The starting design was an antibody Fv, modelled with its VH CDR-H2 along a strand of the target and its VL CDR-L3 against a neighbouring patch. The target was a bacterial Ig-like domain-containing protein. All structures and effects on binding described here were computed, and none was measured.

Target sequence: LDKDAHKPTVNKPGSGETNVTGKGTPGDEIIITDGKGKEIGKGTVDSEGNFDVKTDRPLEPNEVITITPQTDGKA

Starting design: VH: EVQLVQSGAEVKKPGASVKVSCKASGYNFTDLAMHWVRQAPGQGLEWIGGIDFDINITIYRRKFQGRVTMTADTSTSTVYMELSSLRSEDTAVYYCAREVHHGLLYWGQGTLVTVSS VL: DVQVTQSPSSLSASVGDRVTITCRSSQSLLDTDGINFLSWYLHKPGKAPQLLIYEASNRASGVPDRFSGSGSGTDFTLTISSLQPEDFATYYCMQLYYLPFTFGQGTKVEIK

Predicted complex (target, then binder):
């Protein structure tokens, strides 16, 4: 979350783009929801801990999205 | 000097909601990335989620998804965490903390939330 | 979740002792620029946690130089070179690389 980092944990695309990328727990599902709580994207974290989730639509300017990493059936 | 001042202790019944505030001072609020962390009695520290205003994202740990909402009011430099459908295991001290250089450098004083029937 | 596991869970020590606490991550916390996303905290009952070490080895501002952090990748160590009365506390490591971010279970340092 720290914007002064050498490499951000999450990269949110600019307006008009559909890819949300970042680092997560391998095997987790990443759920992207909009400000109204609607799911707009879902993807899986690969074996190296990378995710690249394509949203169902381009993001609006300055749109706030919610990212929820979900462990694959484990707490 | 950077300070995070949280709202006071709360006593709630199961099924209720609580909203904890965290007022920031001493820095430009819009450059803020804020985390929420809790500690239940006899337990360690647990990360709940965070909000990053620079890139307009909110991240919730799965166990809290559907029950937690993190918001902010930039006019008052205040971040809020609301937790609904409270249970006895949600009894904990809740902290806000600001991330700097991949560490949680500034912490609020903590807010005790007690959930009892 | 990427787990970080501390050892020991507790220890007893005297003022002046050298204390070491380890933290092991289930996944490497080292990024491609050589930065380790591991931090250490001191926590006393009734007080907020205090950041001691960020990025595995950098001492936070105002933290005494008896505290040092070392390690890389999956294995990290917090060292207190000469334990002081104010250092009796619980210590936590935290990884901030993989979502969701996670803390170690804690290490309680008690007066002998």
């Amino acid at each position: 979350l720290d914007k002064d980092a050498h490499k951000p944990t999450v990269n949110k695309p600019g307006s008009g783009e559909t890819n949300v990328t970042g680092k997560g727990t391998p095997g987790d599902e990443i759920i992207i929801t909009d400000g109204k709580g609607k799911e707009i994207g879902k993807g899986t974290v690969d074996s190296e801990g990378n995710f690249d989730v394509k949203t169902d639509r381009p993001l609006e300017p300055n749109e706030v999205i919610t990212i929820t990493p979900q462990t694959d059936g484990k707490a | 000097e950077v300070q995070l001042v949280q709202s006071g202790a709360e006593v709630k019944k199961p099924g209720a909601s609580v909203k904890v505030s965290c007022k920031a001072s001493g820095y430009n609020f819009t450059d803020l990335a804020m985390h929420w962390v809790r500690q239940a009695p006899g337990q360690g520290l647990e990360w709940i989620g965070g909000i990053d205003f620079d890139i307009n994202i909110t991240i919730y740990r799965r166990k809290f998804q559907g029950r937690v909402t993190m918001t902010a009011d930039t006019s008052t430099s205040t971040v809020y965490m609301e937790l609904s459908s409270l249970r006895s295991e949600d009894t904990a001290v809740y902290y806000c903390a600001r991330e700097v250089h991949h560490g949680l450098l500034y912490w609020g004083q903590g807010t005790l939330v007690t959930v009892s029937s | 979740d990427v787990q970080v596991t501390q050892s020991p869970s507790s220890l007893s020590a005297s003022v002046g002792d050298r204390v070491t606490i380890t933290c092991r991550s289930s996944q490497s916390l080292l990024d491609t620029d050589g930065i380790n996303f591991l931090s250490w905290y001191l926590h006393k009952p009734g007080k907020a946690p205090q950041l001691l070490i960020y990025e595995a080895s950098n001492r936070a501002s105002g933290v005494p130089d008896r505290f040092s952090g070392s390690g890389s990748g999956t294995d990290f160590t917090l060292t207190i070179s000469s334990l002081q009365p104010e250092d009796f506390a619980t210590y936590y490591c935290m990884q901030l690389y993989y979502l969701p971010f996670t803390f170690g279970q804690g290490t309680k340092v008690e007066i002998k």

Numbering runs sequentially along each chain, and binder residues are marked VH or VL. VH N56, T58 and Y60 formed backbone hydrogen bonds with target I65 and I67, much like an added sheet strand, while VH I57 and I59 supplied nonpolar packing. VL L99 paired its backbone with target K23 and T25 and rested against target T9. Beside it, VL Y97, Y98 and P100 met target K23, G24 and P69, respectively. This design was the first reference, and each mutant was built on and compared with the reference, meaning the best design so far.

The mutant with L to F at VL position 99 was dropped, as it was predicted to bind worse. The leucine had lain against target T9 with its backbone bonded to target K23 and T25. The mutant could not be placed reliably, so crowding by the larger, rigid ring was only a possible explanation.

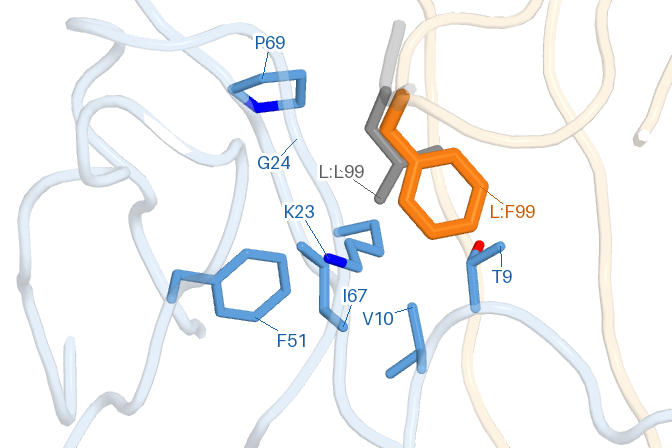
L to F at VL position 99, with the old side chain in gray, the new one in orange, and target residues including T9, K23 and F51 in blue. Here and below, any dashes link polar atoms that lie close in one sampled model; the text counts only contacts that most of the models share.

With N to E at VH position 56 and L to S at VL position 99, the predicted hold on the target loosened. Both original residues had paired with the target backbone, and VH N56 had also touched target V64. No dependable pose emerged, and the cost of the new charge could not be separated from that of losing leucine's nonpolar bulk.

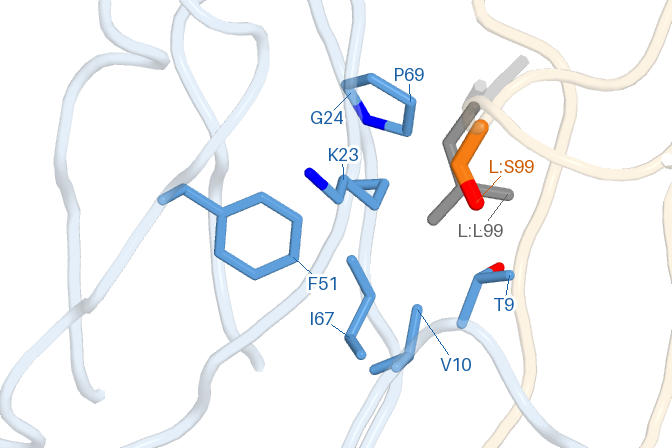
L to S at VL position 99, near target T9, V10, K23 and F51.

Together, L to D at VH position 32 and T to P at VL position 32 made the binder stick more tightly in the prediction, and both entered the reference. Neither position, in CDR-H1 and CDR-L1 respectively, kept a consistent contact with the target before or after, so direct contacts did not explain the gain. Proline may have steadied its loop, but neither replacement could be credited alone.

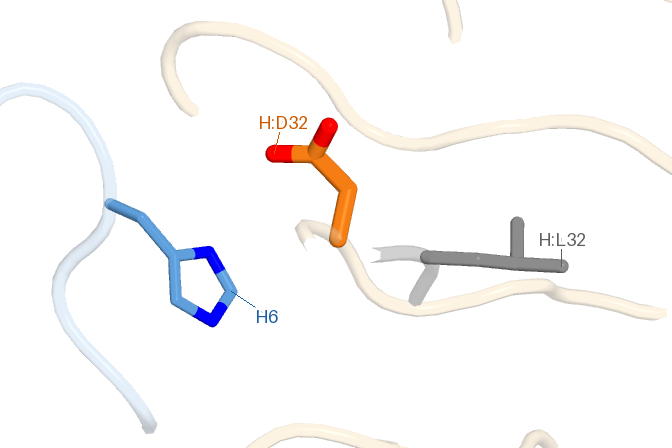
L to D at VH position 32 near target H6, with the old binder laid onto the new pose.

The Y to D mutant at VL position 97 was set aside, with weaker binding expected. The tyrosine had leaned on target K23, and the aspartate version had no trustworthy placement. An acid might seem a natural partner for lysine, but the result suggested that a ring against the lysine's long hydrocarbon stem was worth more here.

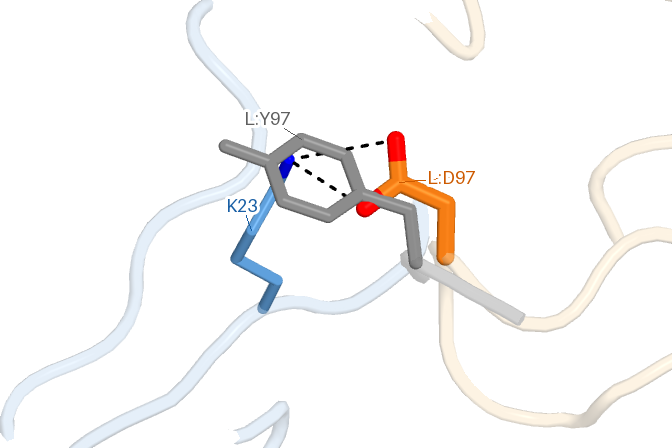
Y to D at VL position 97, beside target K23.

With L to I at VL position 99, the modelled hold tightened, and this mutant became the reference. The leucine had by then been touching target T9 and F51. Isoleucine met target V10, F51 and P69 and kept the backbone pairing with target K23 and T25. Its branch close to the backbone probably fitted this nonpolar patch better, even though VH I55 lost contact with target V10 and VL F101 with target T9.

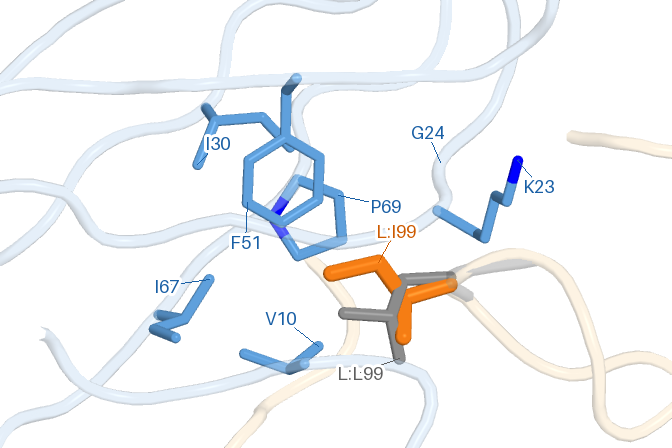
L to I at VL position 99, among target V10, I30, F51, I67 and P69.

Put simply, Q to L at VL position 27 with I to D at VL position 99 was predicted to make the binder stick far less tightly. VL position 27 touched target P26 either way. The aspartate kept the backbone pairing but gave up the packing against target V10, F51 and P69. Elsewhere, the losses included the hydrogen bond from VH Y60 to target I67, while VH R62 gained a salt bridge to target D28. A charge in a nonpolar patch was the likelier cause, although the replacements were not tested apart.

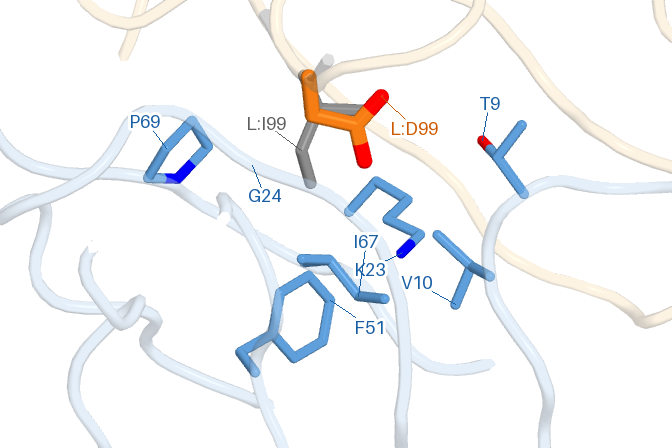
I to D at VL position 99, with target V10, K23, F51 and P69.

The mutant carrying Y to S at VL position 97 and Y to T at VL position 98 was dropped for far worse predicted binding. In the reference, VL Y97 had contacted target T9 and K23, with a backbone hydrogen bond to the former, and VL Y98 had covered target K23 and G24. The mutant's position on the target was uncertain. Small hydroxyl side chains apparently could not stand in for the rings, though each replacement's share was unknown.

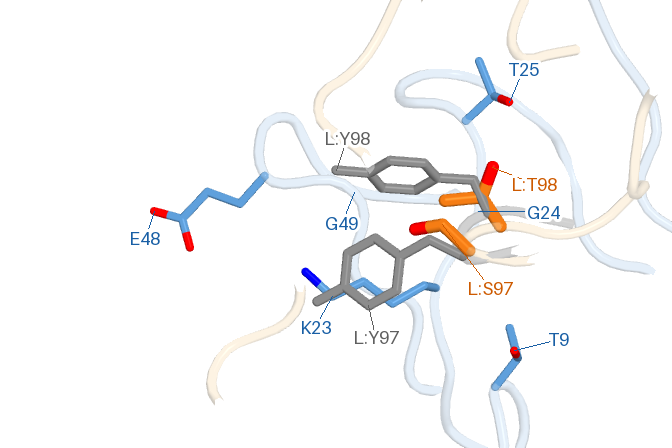
Y to S at VL position 97 and Y to T at VL position 98, near target T9, K23, G24 and G49.

With D to K at VH position 32, the computed hold was essentially unchanged, and the reference kept aspartate. The aspartate had made no lasting contact, and the lysine only grazed target H6. Tolerance of a reversed charge suggested that the earlier gain had not depended on an acid at this position.

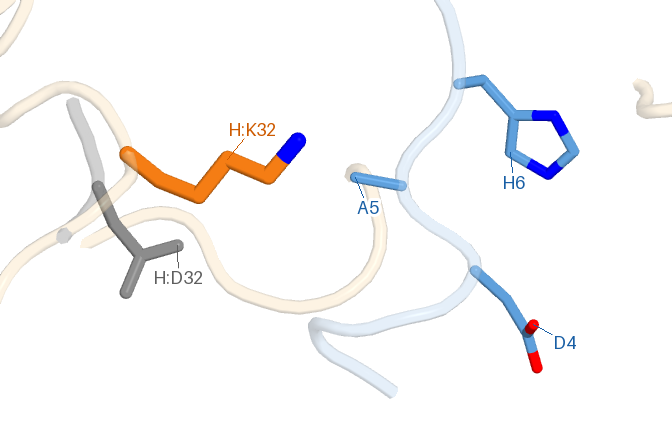
D to K at VH position 32, near target D4, A5 and H6.

Changing I to E at VH position 57 was expected to make the binder stick less tightly. This CDR-H2 isoleucine had nestled against target V10, K12, I65 and I67, of which glutamate retained only V10 and I67. No salt bridge to target K12 appeared, so the replacement probably put an unpaired charge on a largely nonpolar surface. New contacts from VH D52 to target H6 and from VL F101 to target T9 did not compensate.

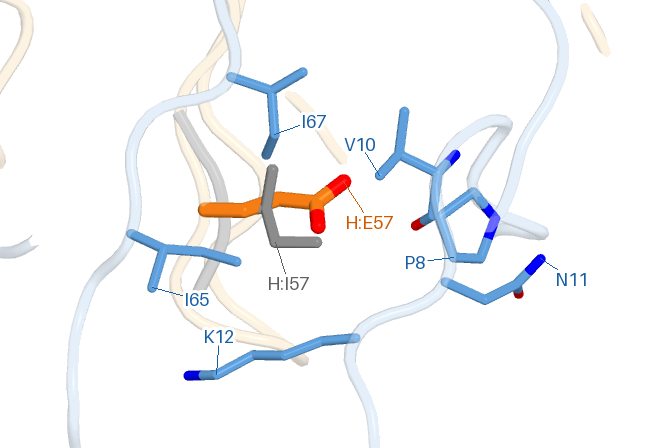
I to E at VH position 57, with target V10, K12, I65 and I67.

The I to N mutant at VH position 55 brought no clear gain or loss in predicted binding and was not carried forward. Asparagine lost the isoleucine's contact with target P8 but preserved the backbone hydrogen bond to target K12. The nonpolar side chain therefore seemed dispensable at this point in CDR-H2.

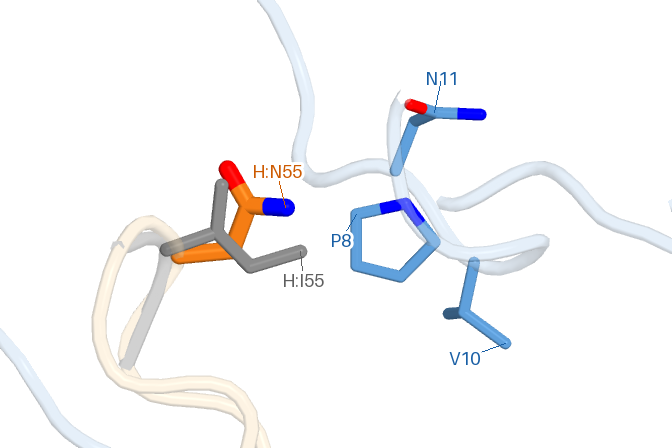
I to N at VH position 55, beside target P8, V10 and N11.

With V to H at VH position 100 and Y to Q at VL position 98, the predicted hold loosened sharply. In CDR-H3, the valine had no regular partner on the target, and histidine merely brushed target D2 and D4. Glutamine still touched target K23 and G24, as the tyrosine had. The contacts did not account for so large a loss, and this mutant alone could not show which replacement caused it.

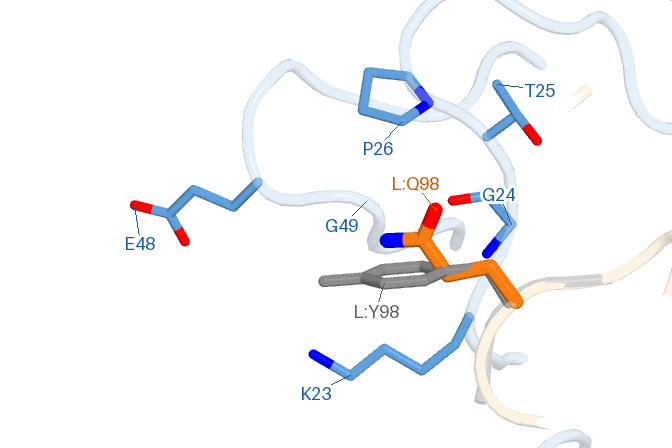
Y to Q at VL position 98, near target K23, G24, E48 and G49.

Changing T to I at VH position 58 made the binder stick more tightly in the model, and the replacement joined the reference. Threonine had contributed backbone hydrogen bonds to target I65 and I67. Isoleucine kept these and added packing against target V64 and T66, while VH D54 came into contact with target H6. Both threonine and isoleucine are beta-branched and suit a strand, so the gain plausibly came from extra nonpolar surface on the same backbone pairing.

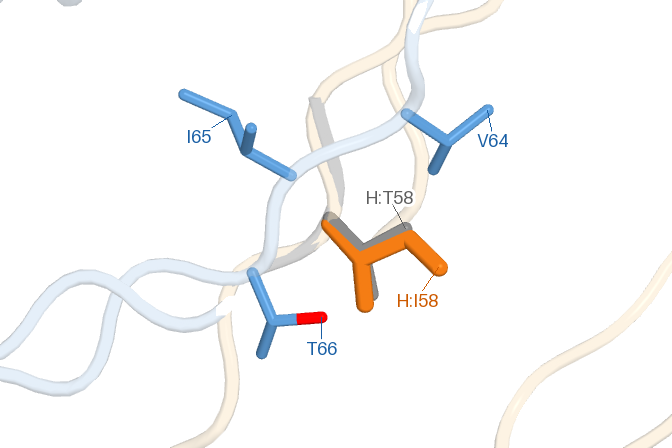
T to I at VH position 58, alongside target V64, I65 and T66.

The mutant with only Y to Q at VL position 98 was rejected, with binding computed to be far worse. The tyrosine now reached target G49 as well as K23 and G24, whereas glutamine fell short of G49. CDR-H2 also lost contacts with target H6 and P8, and target D2 ended up near the like charges of VH D32 and E99, despite gaining a hydrogen bond with VH H101. A flat ring probably suited the surface left open by the target's glycines. This replacement could have been enough to explain the earlier loss when it was paired with the VH histidine.

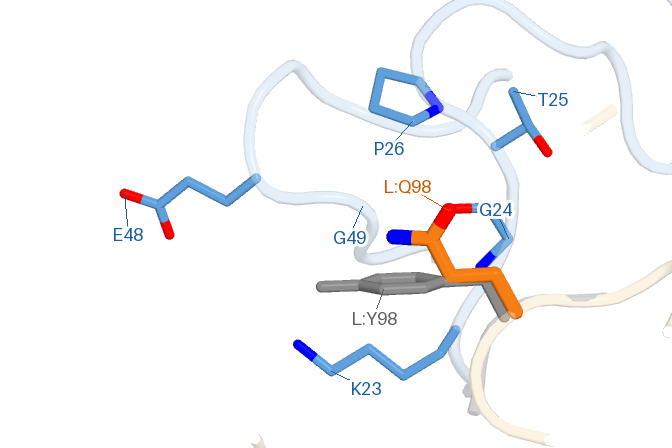
Y to Q at VL position 98, with target K23, G24, T25 and G49.

With I to S at VH position 59, the modelled hold loosened. Isoleucine had sat against target I67, which serine scarcely reached, and the neighbouring VH Y60 lost its backbone hydrogen bond to that residue. Side-chain packing may thus have supported the strand pairing. Easing the like-charge approach between VL D1 and target D28 was not enough to offset the loss.

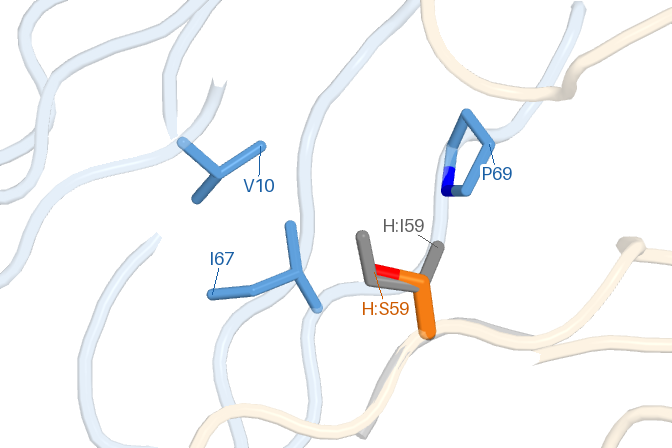
I to S at VH position 59, near target V10, I67 and P69.

In short, I to V at VL position 35 was predicted to leave the binder sticking about as before, and the reference stood. This CDR-L1 residue traded a glancing contact with target K7 for packing against target H6. Meanwhile, VH D52 and D54 let go of target H6, and VH H102 of target K7. These loop contacts either balanced out or mattered little.

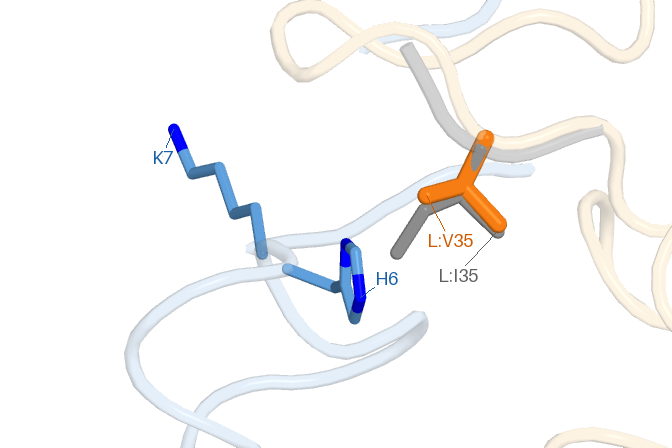
I to V at VL position 35, beside target H6 and K7.

The H to W mutant at VH position 101 showed no real gain or loss in computed binding and was not adopted. Histidine had skimmed target A5, and tryptophan made similarly faint contact with target K3 and A5. This CDR-H3 position appeared too peripheral for a larger ring to help.

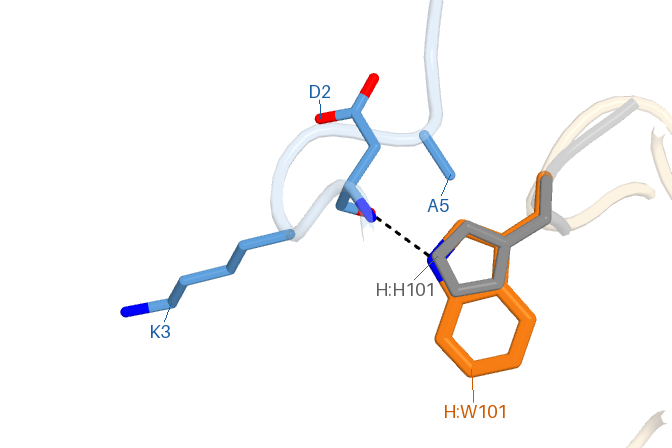
H to W at VH position 101, near target D2, K3 and A5.

The best design overall combined L to D at VH position 32, T to I at VH position 58, T to P at VL position 32 and L to I at VL position 99. It was predicted to bind far better than the starting design, with moderate confidence in the modelled interface.

Final design: VH: EVQLVQSGAEVKKPGASVKVSCKASGYNFTDDAMHWVRQAPGQGLEWIGGIDFDINIIIYRRKFQGRVTMTADTSTSTVYMELSSLRSEDTAVYYCAREVHHGLLYWGQGTLVTVSS VL: DVQVTQSPSSLSASVGDRVTITCRSSQSLLDPDGINFLSWYLHKPGKAPQLLIYEASNRASGVPDRFSGSGSGTDFTLTISSLQPEDFATYYCMQLYYIPFTFGQGTKVEIK

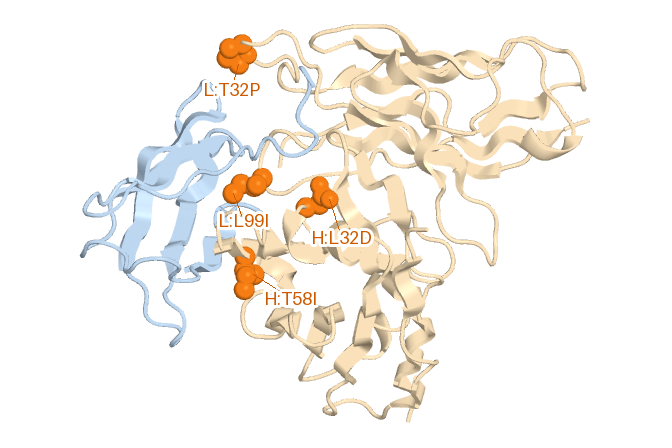
The whole final complex, with the target in pale blue, the binder in pale orange and the side chains that differ from the start as orange spheres.

The predictions favoured a binder that paired with the target's backbone at I65 and I67 and at K23 and T25, and flanked that pairing with nonpolar side chains. In CDR-H2, this meant isoleucine at VH positions 57, 58 and 59, covering target V10 and V64 through I67. In CDR-L3, it meant isoleucine at VL position 99 against target V10, F51 and P69, with tyrosines at VL positions 97 and 98 over target T9, K23, G24 and G49. VH D32 and VL P32 were favoured as a pair, for reasons that remained unclear.

The single replacements tried at VH positions 32, 55 and 101 and VL position 35 made little predicted difference, so these looked like the safer places to vary. The predictions argued against acids at VH position 57 or VL position 97, and probably at VL position 99, where phenylalanine also fared poorly. They likewise disfavoured a small polar side chain at VH position 59 and, most strongly among the single replacements, giving up the tyrosine at VL position 98.